How can a nanobody grip a surface that mixes oily aromatic rings with positive charges? This site on a bacterial HNH endonuclease offers both. Nonpolar side chains gain from being buried, while charged ones pay for leaving water unless they find a partner.

Target: MKPFDCDICKQKIQIQDAIVRWHFEKEKKIIDNLQIVHNKLPCNAKGEGEYFNRQLPLNFIYKNMPEFIYYLNRFNLSKKMIKDFVHRIEKDRSYIRRYNVNKKIVKKMIILMEGLE

Starting nanobody: QVQLQESGGGLVQAGGSLRLSCAASGGTSIGYQMAWFRQAPGKAREFAAGIRSYDGITDYEDSVKGRFTISRDNAKNTMYLQMNSLKPEDTAVYYCAALDGYTGPPDRGPKDYDYWGKGTQVTVSS

A model of the two together, with the target as the first chain:
């Protein structure tokens, strides 16, 4: 799936119109699912029982990417899902261009990705 | 692990003002929704004010609207509650709470917040 295709409608999303949403299972304190969707109905409907109970704007996550990856890993989102999410974001040349990543951020990202092996 | 530390409580006369602070430290929480809850003696802990850090949207319990102002300094990783025109009914232990991400409208339920401070006492005398 292309990095900005909505997981619900399968159409492209501009960065400013995208949210990343996830399921935080409150009793076990784990994350078991994550999607990128349009921040508008019907794409951002919460689902049965309000399953997708956490969200953040994609452009905010871009500015805080290492912290978000650490958060997903801390709450045990599967290593495959984290890698798939990062891969969707890395294919987006606007991430690299917009956020002019410095050596410290690049090094932090490399360490996090190596920990996901 | 995330630690939240409140400060700024104390004794004040009715009509007075206090400013509470909540400093966040430790851990790698993304901490993007924060709130103040309060618990009066013999009562349940209840929502007073909340803020979503990424867009600054605020929410207030009806009894504090117009008197309390919540704010956040992202550079200092600190949340504030400016409390003006204080009333004896505002007497309570005030707790700082944080939640990673958000749930739609700012959450008013204490069960959704993952990180809590130990509380700071506010006492308003008549």
């Amino acid at each position: 799936m292309k990095p900005f295709d909505c997981d619900i409608c399968k159409q492209k999303i501009q960065i400013q119109d995208a949210i990343v949403r996830w399921h935080f299972e409150k009793e076990k304190k784990i994350i078991d699912n994550l999607q990128i969707v349009h921040n508008k109905l019907p794409c951002n409907a919460k689902g049965e029982g309000e399953y997708f109970n956490r969200q953040l704007p994609l452009n905010f996550i871009y500015k805080n990417m290492p912290e978000f990856i650490y958060y997903l890993n801390r709450f045990n989102l599967s290593k495959k899902m984290i890698k798939d999410f990062v891969h969707r974001i890395e294919k987006d040349r606007s991430y690299i261009r917009r956020y002019n990543v410095n050596k410290k951020i690049v090094k932090k990202m490399i360490i996090l990705m190596e920990g996901l092996e | 692990q995330v630690q939240l530390q409140e400060s700024g409580g104390g004794l004040v006369q009715a009509g007075g003002s206090l400013r509470l602070s909540c400093a966040a430290s430790g851990g790698t929480s993304i901490g993007y929704q924060m709130a103040w809850f309060r618990q009066a003696p013999g009562k349940a802990r209840e929502f007073a004010a909340g803020i979503r850090s990424y867009d600054g949207i605020t929410d207030y319990e009806d009894s504090v609207k117009g008197r309390f102002t919540i704010s956040r300094d992202n550079a200092k990783n600190t949340m504030y509650l400016q409390m003006n025109s204080l009333k004896p009914e505002d007497t309570a232990v005030y707790y700082c709470a944080a939640l990673d991400g958000y749930t739609g409208p700012p959450d008013r339920g204490p069960k959704d917040y993952d990180y809590w401070g130990k509380g700071t006492q506010v006492t308003v005398s008549s």

Every structure and effect here is computed, not measured. Numbering is sequential along each chain, with no antibody scheme. Substitutions are always in the binder, and each mutant is built on and compared with the best design so far, initially the starting nanobody.

## Mutant 1

Problem: What happens with aspartate in place of Gly101, valine in place of Thr103 and serine in place of Tyr115?

Solution: Predicted binding is greatly reduced. The original CDR3 residues only graze the target, and the mutant has no reliable pose. Aspartate may sit poorly beside the target's nonpolar Trp22 and Leu56.

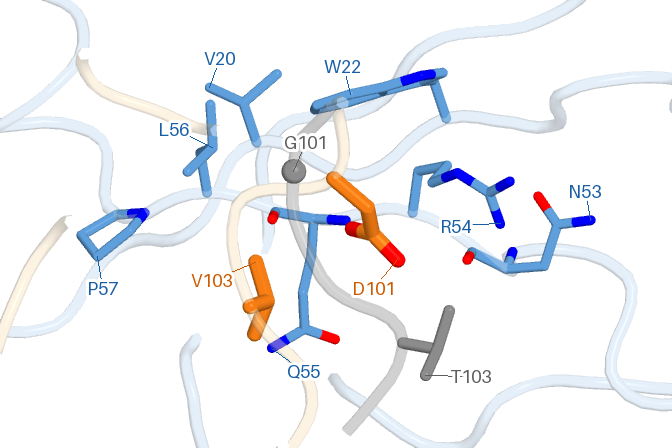
Valine in place of Thr103 and aspartate in place of Gly101, overlaid on the earlier pose near target Trp22 and Arg54, with old side chains gray, new ones orange and target residues blue. Throughout, dashed lines are the polar contacts of just the one model drawn; the text goes by what most predictions agree on, which may be fewer bonds.

## Mutant 2

Problem: What about valine in place of Ile30, asparagine in place of Tyr54 and glutamate in place of Asp112?

Solution: Predicted affinity is lower. Ile30 in CDR1 packs against target Trp22, Leu56 and Tyr71, and Tyr54 in CDR2 against target Pro57 and Phe60. Smaller replacements may cover less of this patch, though the new pose is uncertain.

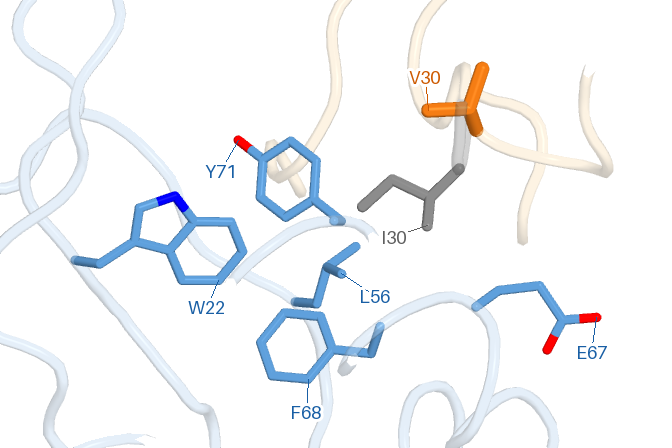
Valine in place of Ile30, near target Trp22, Leu56 and Tyr71.

## Mutant 3

Problem: How do alanine in place of Tyr32, tyrosine in place of Asp100 and valine in place of Gly101 fare?

Solution: They are predicted to impair binding severely. No trustworthy pose emerges, but alanine lacks the ring that Tyr32 lays against target Leu56 and Phe60, and the bulkier neighbors may crowd CDR3.

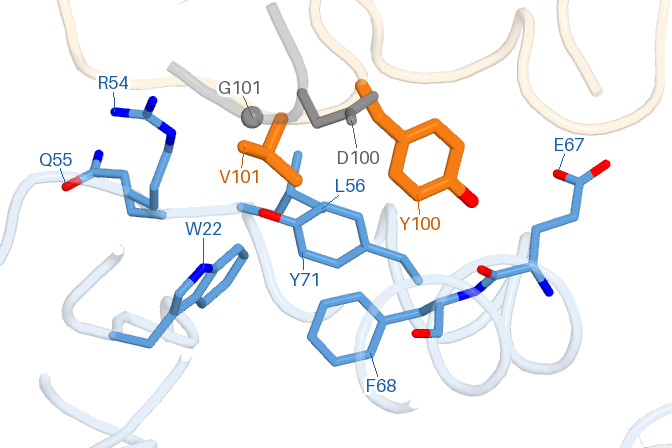
Tyrosine in place of Asp100 and valine in place of Gly101, near target Trp22 and Tyr71.

## Mutant 4

Problem: What follows from alanine in place of both Gly101 and Asp112, with isoleucine in place of Thr103?

Solution: The mutant is predicted to bind more weakly. Its placement is unresolved, but alanine cannot reproduce Asp112's salt bridge to target Lys26.

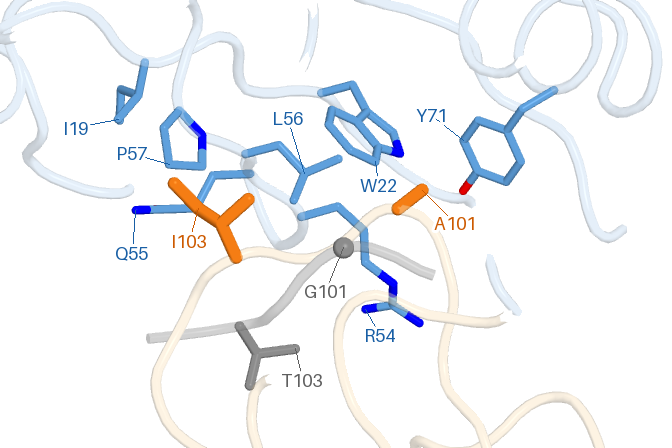
Alanine in place of Gly101 and isoleucine in place of Thr103, overlaid on the earlier pose near target Arg54 and Gln55.

## Mutant 5

Problem: What about valine in place of Ile30, glycine in place of Asp100 and leucine in place of Asp114?

Solution: Predicted affinity is much lower, with no dependable pose. Glycine removes the side chain resting on target Tyr71, and leucine removes a negative charge near target Arg54. Either could contribute.

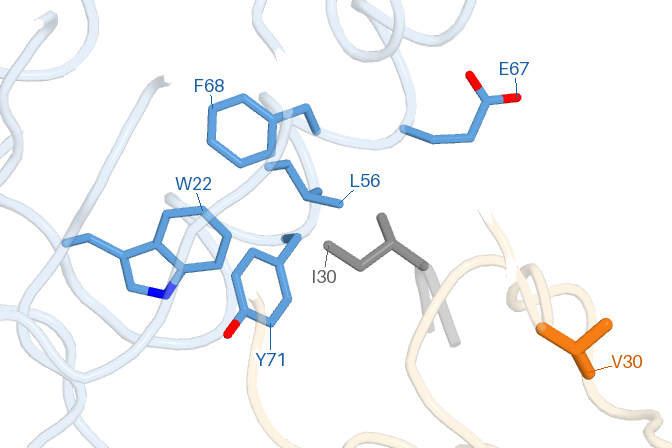
Valine in place of Ile30, overlaid on the earlier pose near target Trp22 and Leu56.

## Mutant 6

Problem: How do alanine in place of both Leu99 and Gly101, and valine in place of Tyr102, affect binding?

Solution: They are predicted to diminish it. Leu99 lies against target Arg54, while Tyr102 packs and hydrogen-bonds with target Gln55. Shorter side chains may loosen this arrangement, though the mutant cannot be placed reliably.

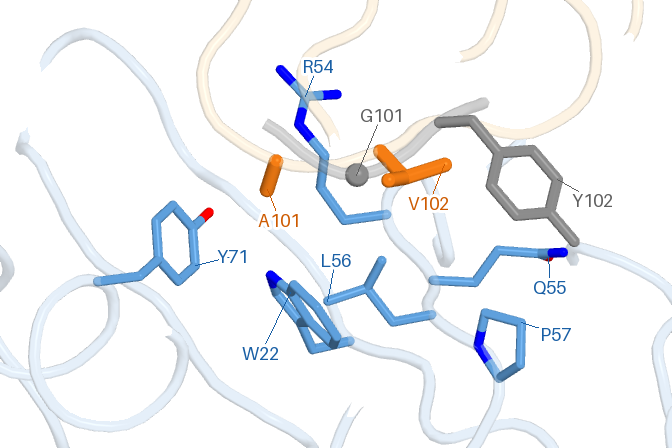
Valine in place of Tyr102 and alanine in place of Gly101, near target Gln55 and Leu56.

## Mutant 7

Problem: What comes of phenylalanine in place of Tyr32, isoleucine in place of Leu99 and tyrosine in place of Gly101?

Solution: Predicted binding is reduced. The pose is uncertain, but two substitutions are conservative, so suspicion falls on the ring replacing glycine beside target Trp22.

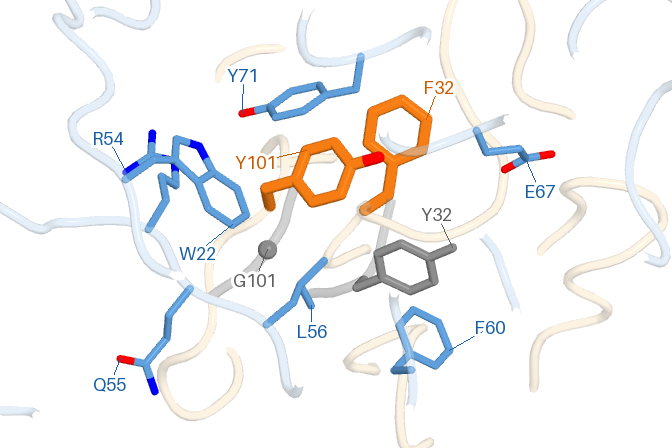
Tyrosine in place of Gly101 and phenylalanine in place of Tyr32, near target Trp22 and Phe60.

## Mutant 8

Problem: What about asparagine in place of Thr28, serine in place of Tyr32 and histidine in place of Gly101?

Solution: The mutant is predicted to bind far more weakly and has no convincing pose. Like mutant 3, it removes the ring against target Phe60 while enlarging position 101, so these effects cannot be separated.

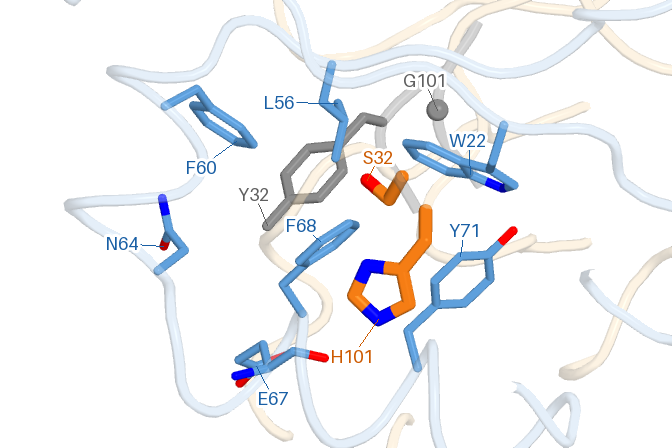
Histidine in place of Gly101 and serine in place of Tyr32, near target Leu56 and Phe60.

## Mutant 9

Problem: What happens with phenylalanine in place of Ile30, serine in place of Ile57 and aspartate in place of Gly104?

Solution: Predicted affinity is lower. Phe30 reaches target Phe60 and Asn64 but leaves Trp22 and Tyr71, perhaps a poor trade. Asp104 gains a backbone hydrogen bond with target Lys46, and position 57 still makes no lasting contact.

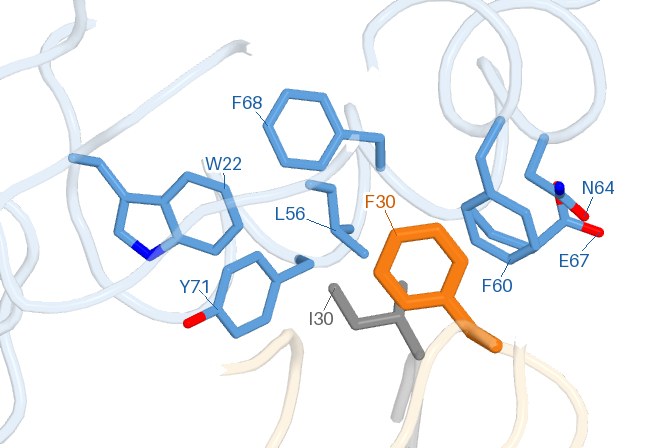
Phenylalanine in place of Ile30, near target Trp22, Phe60 and Tyr71.

## Mutant 10

Problem: How do leucine in place of Tyr54, valine in place of Asp100 and aspartate in place of Tyr115 fare?

Solution: They are predicted to boost binding, and this becomes the best design so far. Val100 packs against target Trp22 as well as Tyr71, plausibly suiting these rings better than a carboxylate. Asp115 forms a salt bridge with target Arg74, where tyrosine only brushed Phe75. Leu54 stays on target Phe60, although Ile30 loses some packing. No substitution can be credited alone.

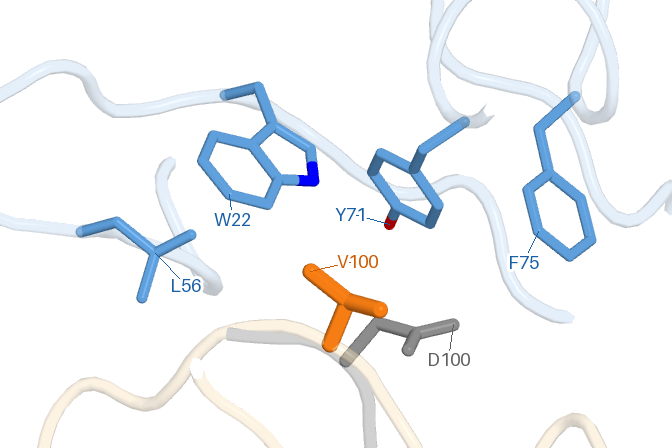
Valine in place of Asp100, near target Trp22 and Tyr71.

## Mutant 11

Problem: What about glutamine in place of Gly31, leucine in place of Gly101 and tryptophan in place of Asp114?

Solution: Predicted binding is sharply reduced, leaving no reliable pose. Asp114 now forms salt bridges with target Lys29 and Arg54, which tryptophan cannot make. Replacing the glycines may also cause crowding.

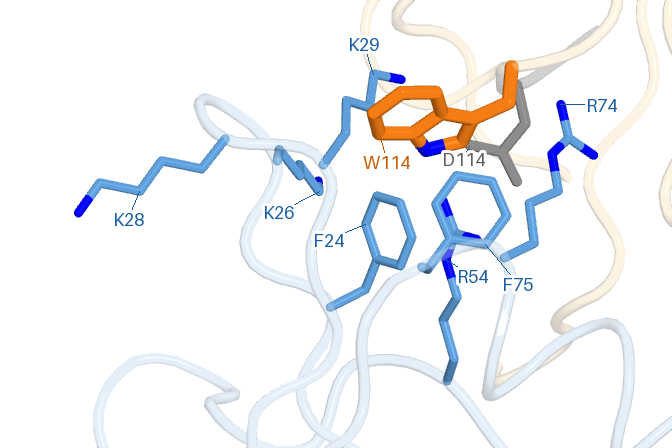
Tryptophan in place of Asp114, overlaid on the earlier pose near target Lys29 and Arg54.

## Mutant 12

Problem: What follows from leucine in place of Ile30, tryptophan in place of Leu54 and tyrosine in place of Gly101?

Solution: Predicted affinity is far lower. Large rings may not fit where Leu54 meets target Phe60 or Gly101 skims target Trp22, but no dependable pose confirms this.

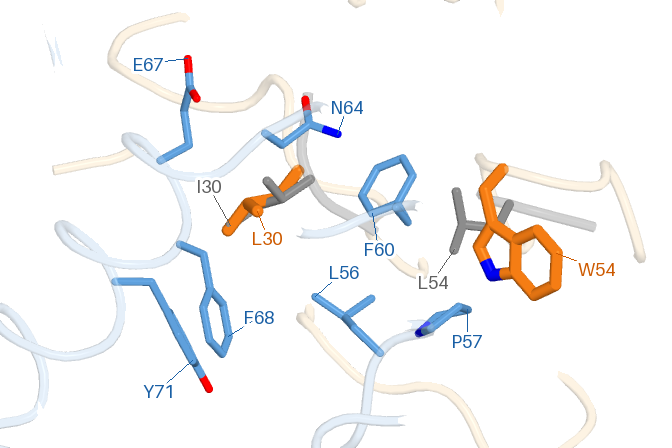
Leucine in place of Ile30 and tryptophan in place of Leu54, near target Phe60 and Glu67.

## Mutant 13

Problem: What happens with isoleucine in place of Ser29, leucine in place of Gly31 and alanine in place of Tyr113?

Solution: These are predicted to impair binding greatly. Leu31 gains packing against target Phe60, Glu67 and Phe68, but Ser29's hydrogen bond to target Asn64 disappears. So do the backbone bonds from binder positions 111 and 113 to target Lys29, suggesting that CDR3 shifts.

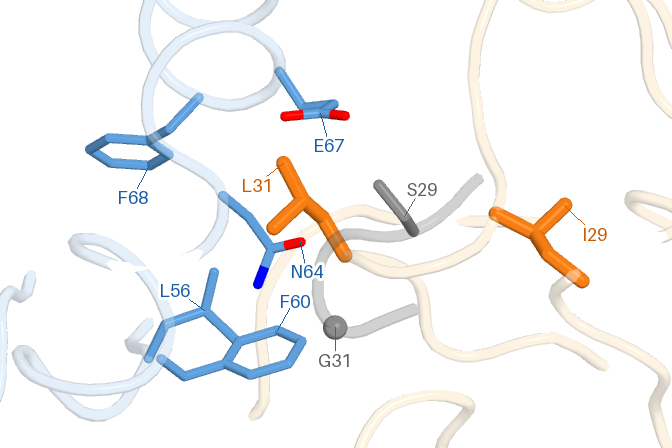
Leucine in place of Gly31 and isoleucine in place of Ser29, near target Phe60 and Asn64.

## Mutant 14

Problem: What about aspartate in place of Thr28, leucine in place of Ser29 and glutamate in place of Ile30?

Solution: Predicted binding is improved, so these substitutions carry forward. Asp28 and Glu30 meet target Phe60, replacing position 30's contact with target Glu67, and Asp107 gains a salt bridge to target Lys26. The bond to target Asn64 is lost again, so it seems dispensable. The CDR1 contacts do not readily explain the gain.

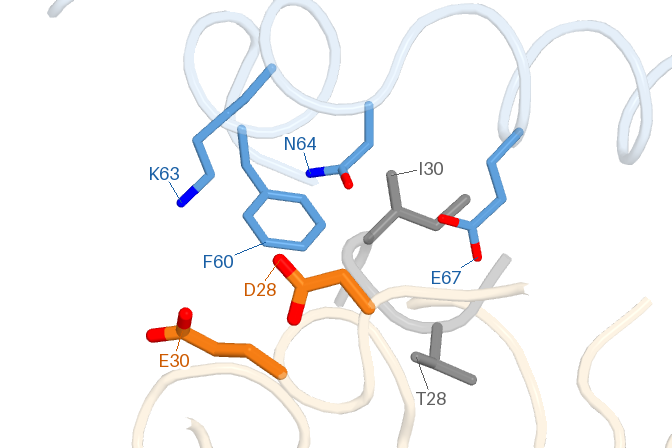
Glutamate in place of Ile30 and aspartate in place of Thr28, near target Phe60 and Lys63, with the old binder overlaid on the new pose.

## Mutant 15

Problem: How do serine in place of Gly27, glutamate in place of Asp112 and proline in place of Asp114 fare?

Solution: The mutant is predicted to bind much more weakly. Ser27 remains peripheral, and Glu112 adds a salt bridge to target Arg54. Pro114, however, loses the salt bridge to target Lys29 and the backbone hydrogen bond with target Arg74, which probably outweighs that gain.

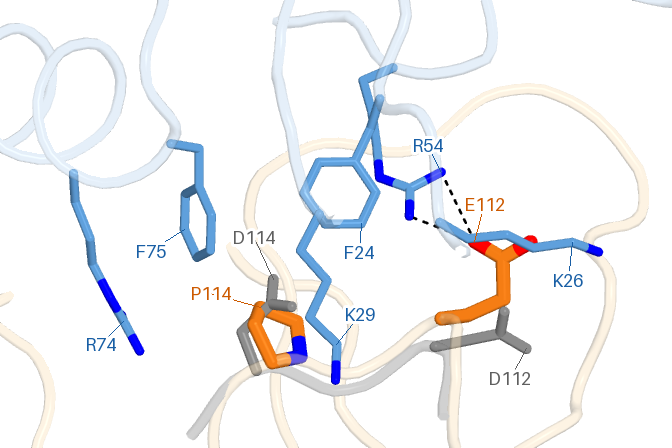
Proline in place of Asp114 and glutamate in place of Asp112, near target Lys26, Lys29 and Arg54.

## What the predictions favor

The best design overall is mutant 14, which also carries mutant 10's substitutions. Its predicted affinity is far higher than the starting nanobody's, though its modelled interface is only moderately certain.

Final nanobody: QVQLQESGGGLVQAGGSLRLSCAASGGDLEGYQMAWFRQAPGKAREFAAGIRSLDGITDYEDSVKGRFTISRDNAKNTMYLQMNSLKPEDTAVYYCAALVGYTGPPDRGPKDYDDWGKGTQVTVSS

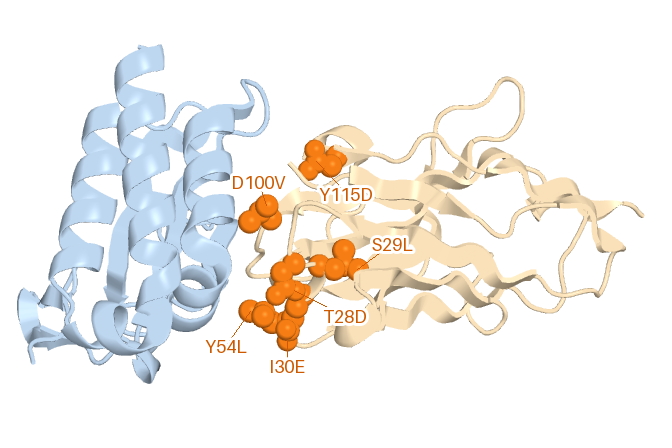
The final complex, with the target pale blue, the binder pale orange and side chains that differ from the start as orange spheres.

Because substitutions came in groups, preferences at single positions are inferences. The predictions favor compact nonpolar side chains on the target's aromatics: Val100 against Trp22 and Tyr71, and Leu54 against Leu56, Pro57 and Phe60. Binder Leu99 and Thr103 cover target Arg54, and CDR1 accepts acids at 28 and 30.

They also favor carboxylates in CDR3 facing the target's positive charges: Asp107 and Asp112 toward Lys26, Asp114 toward Lys29, and Asp115 toward Arg74. They argue against removing Asp114's charge, shrinking Tyr32, or replacing Gly31 or Gly101, since every mutant that does so is predicted to bind more weakly.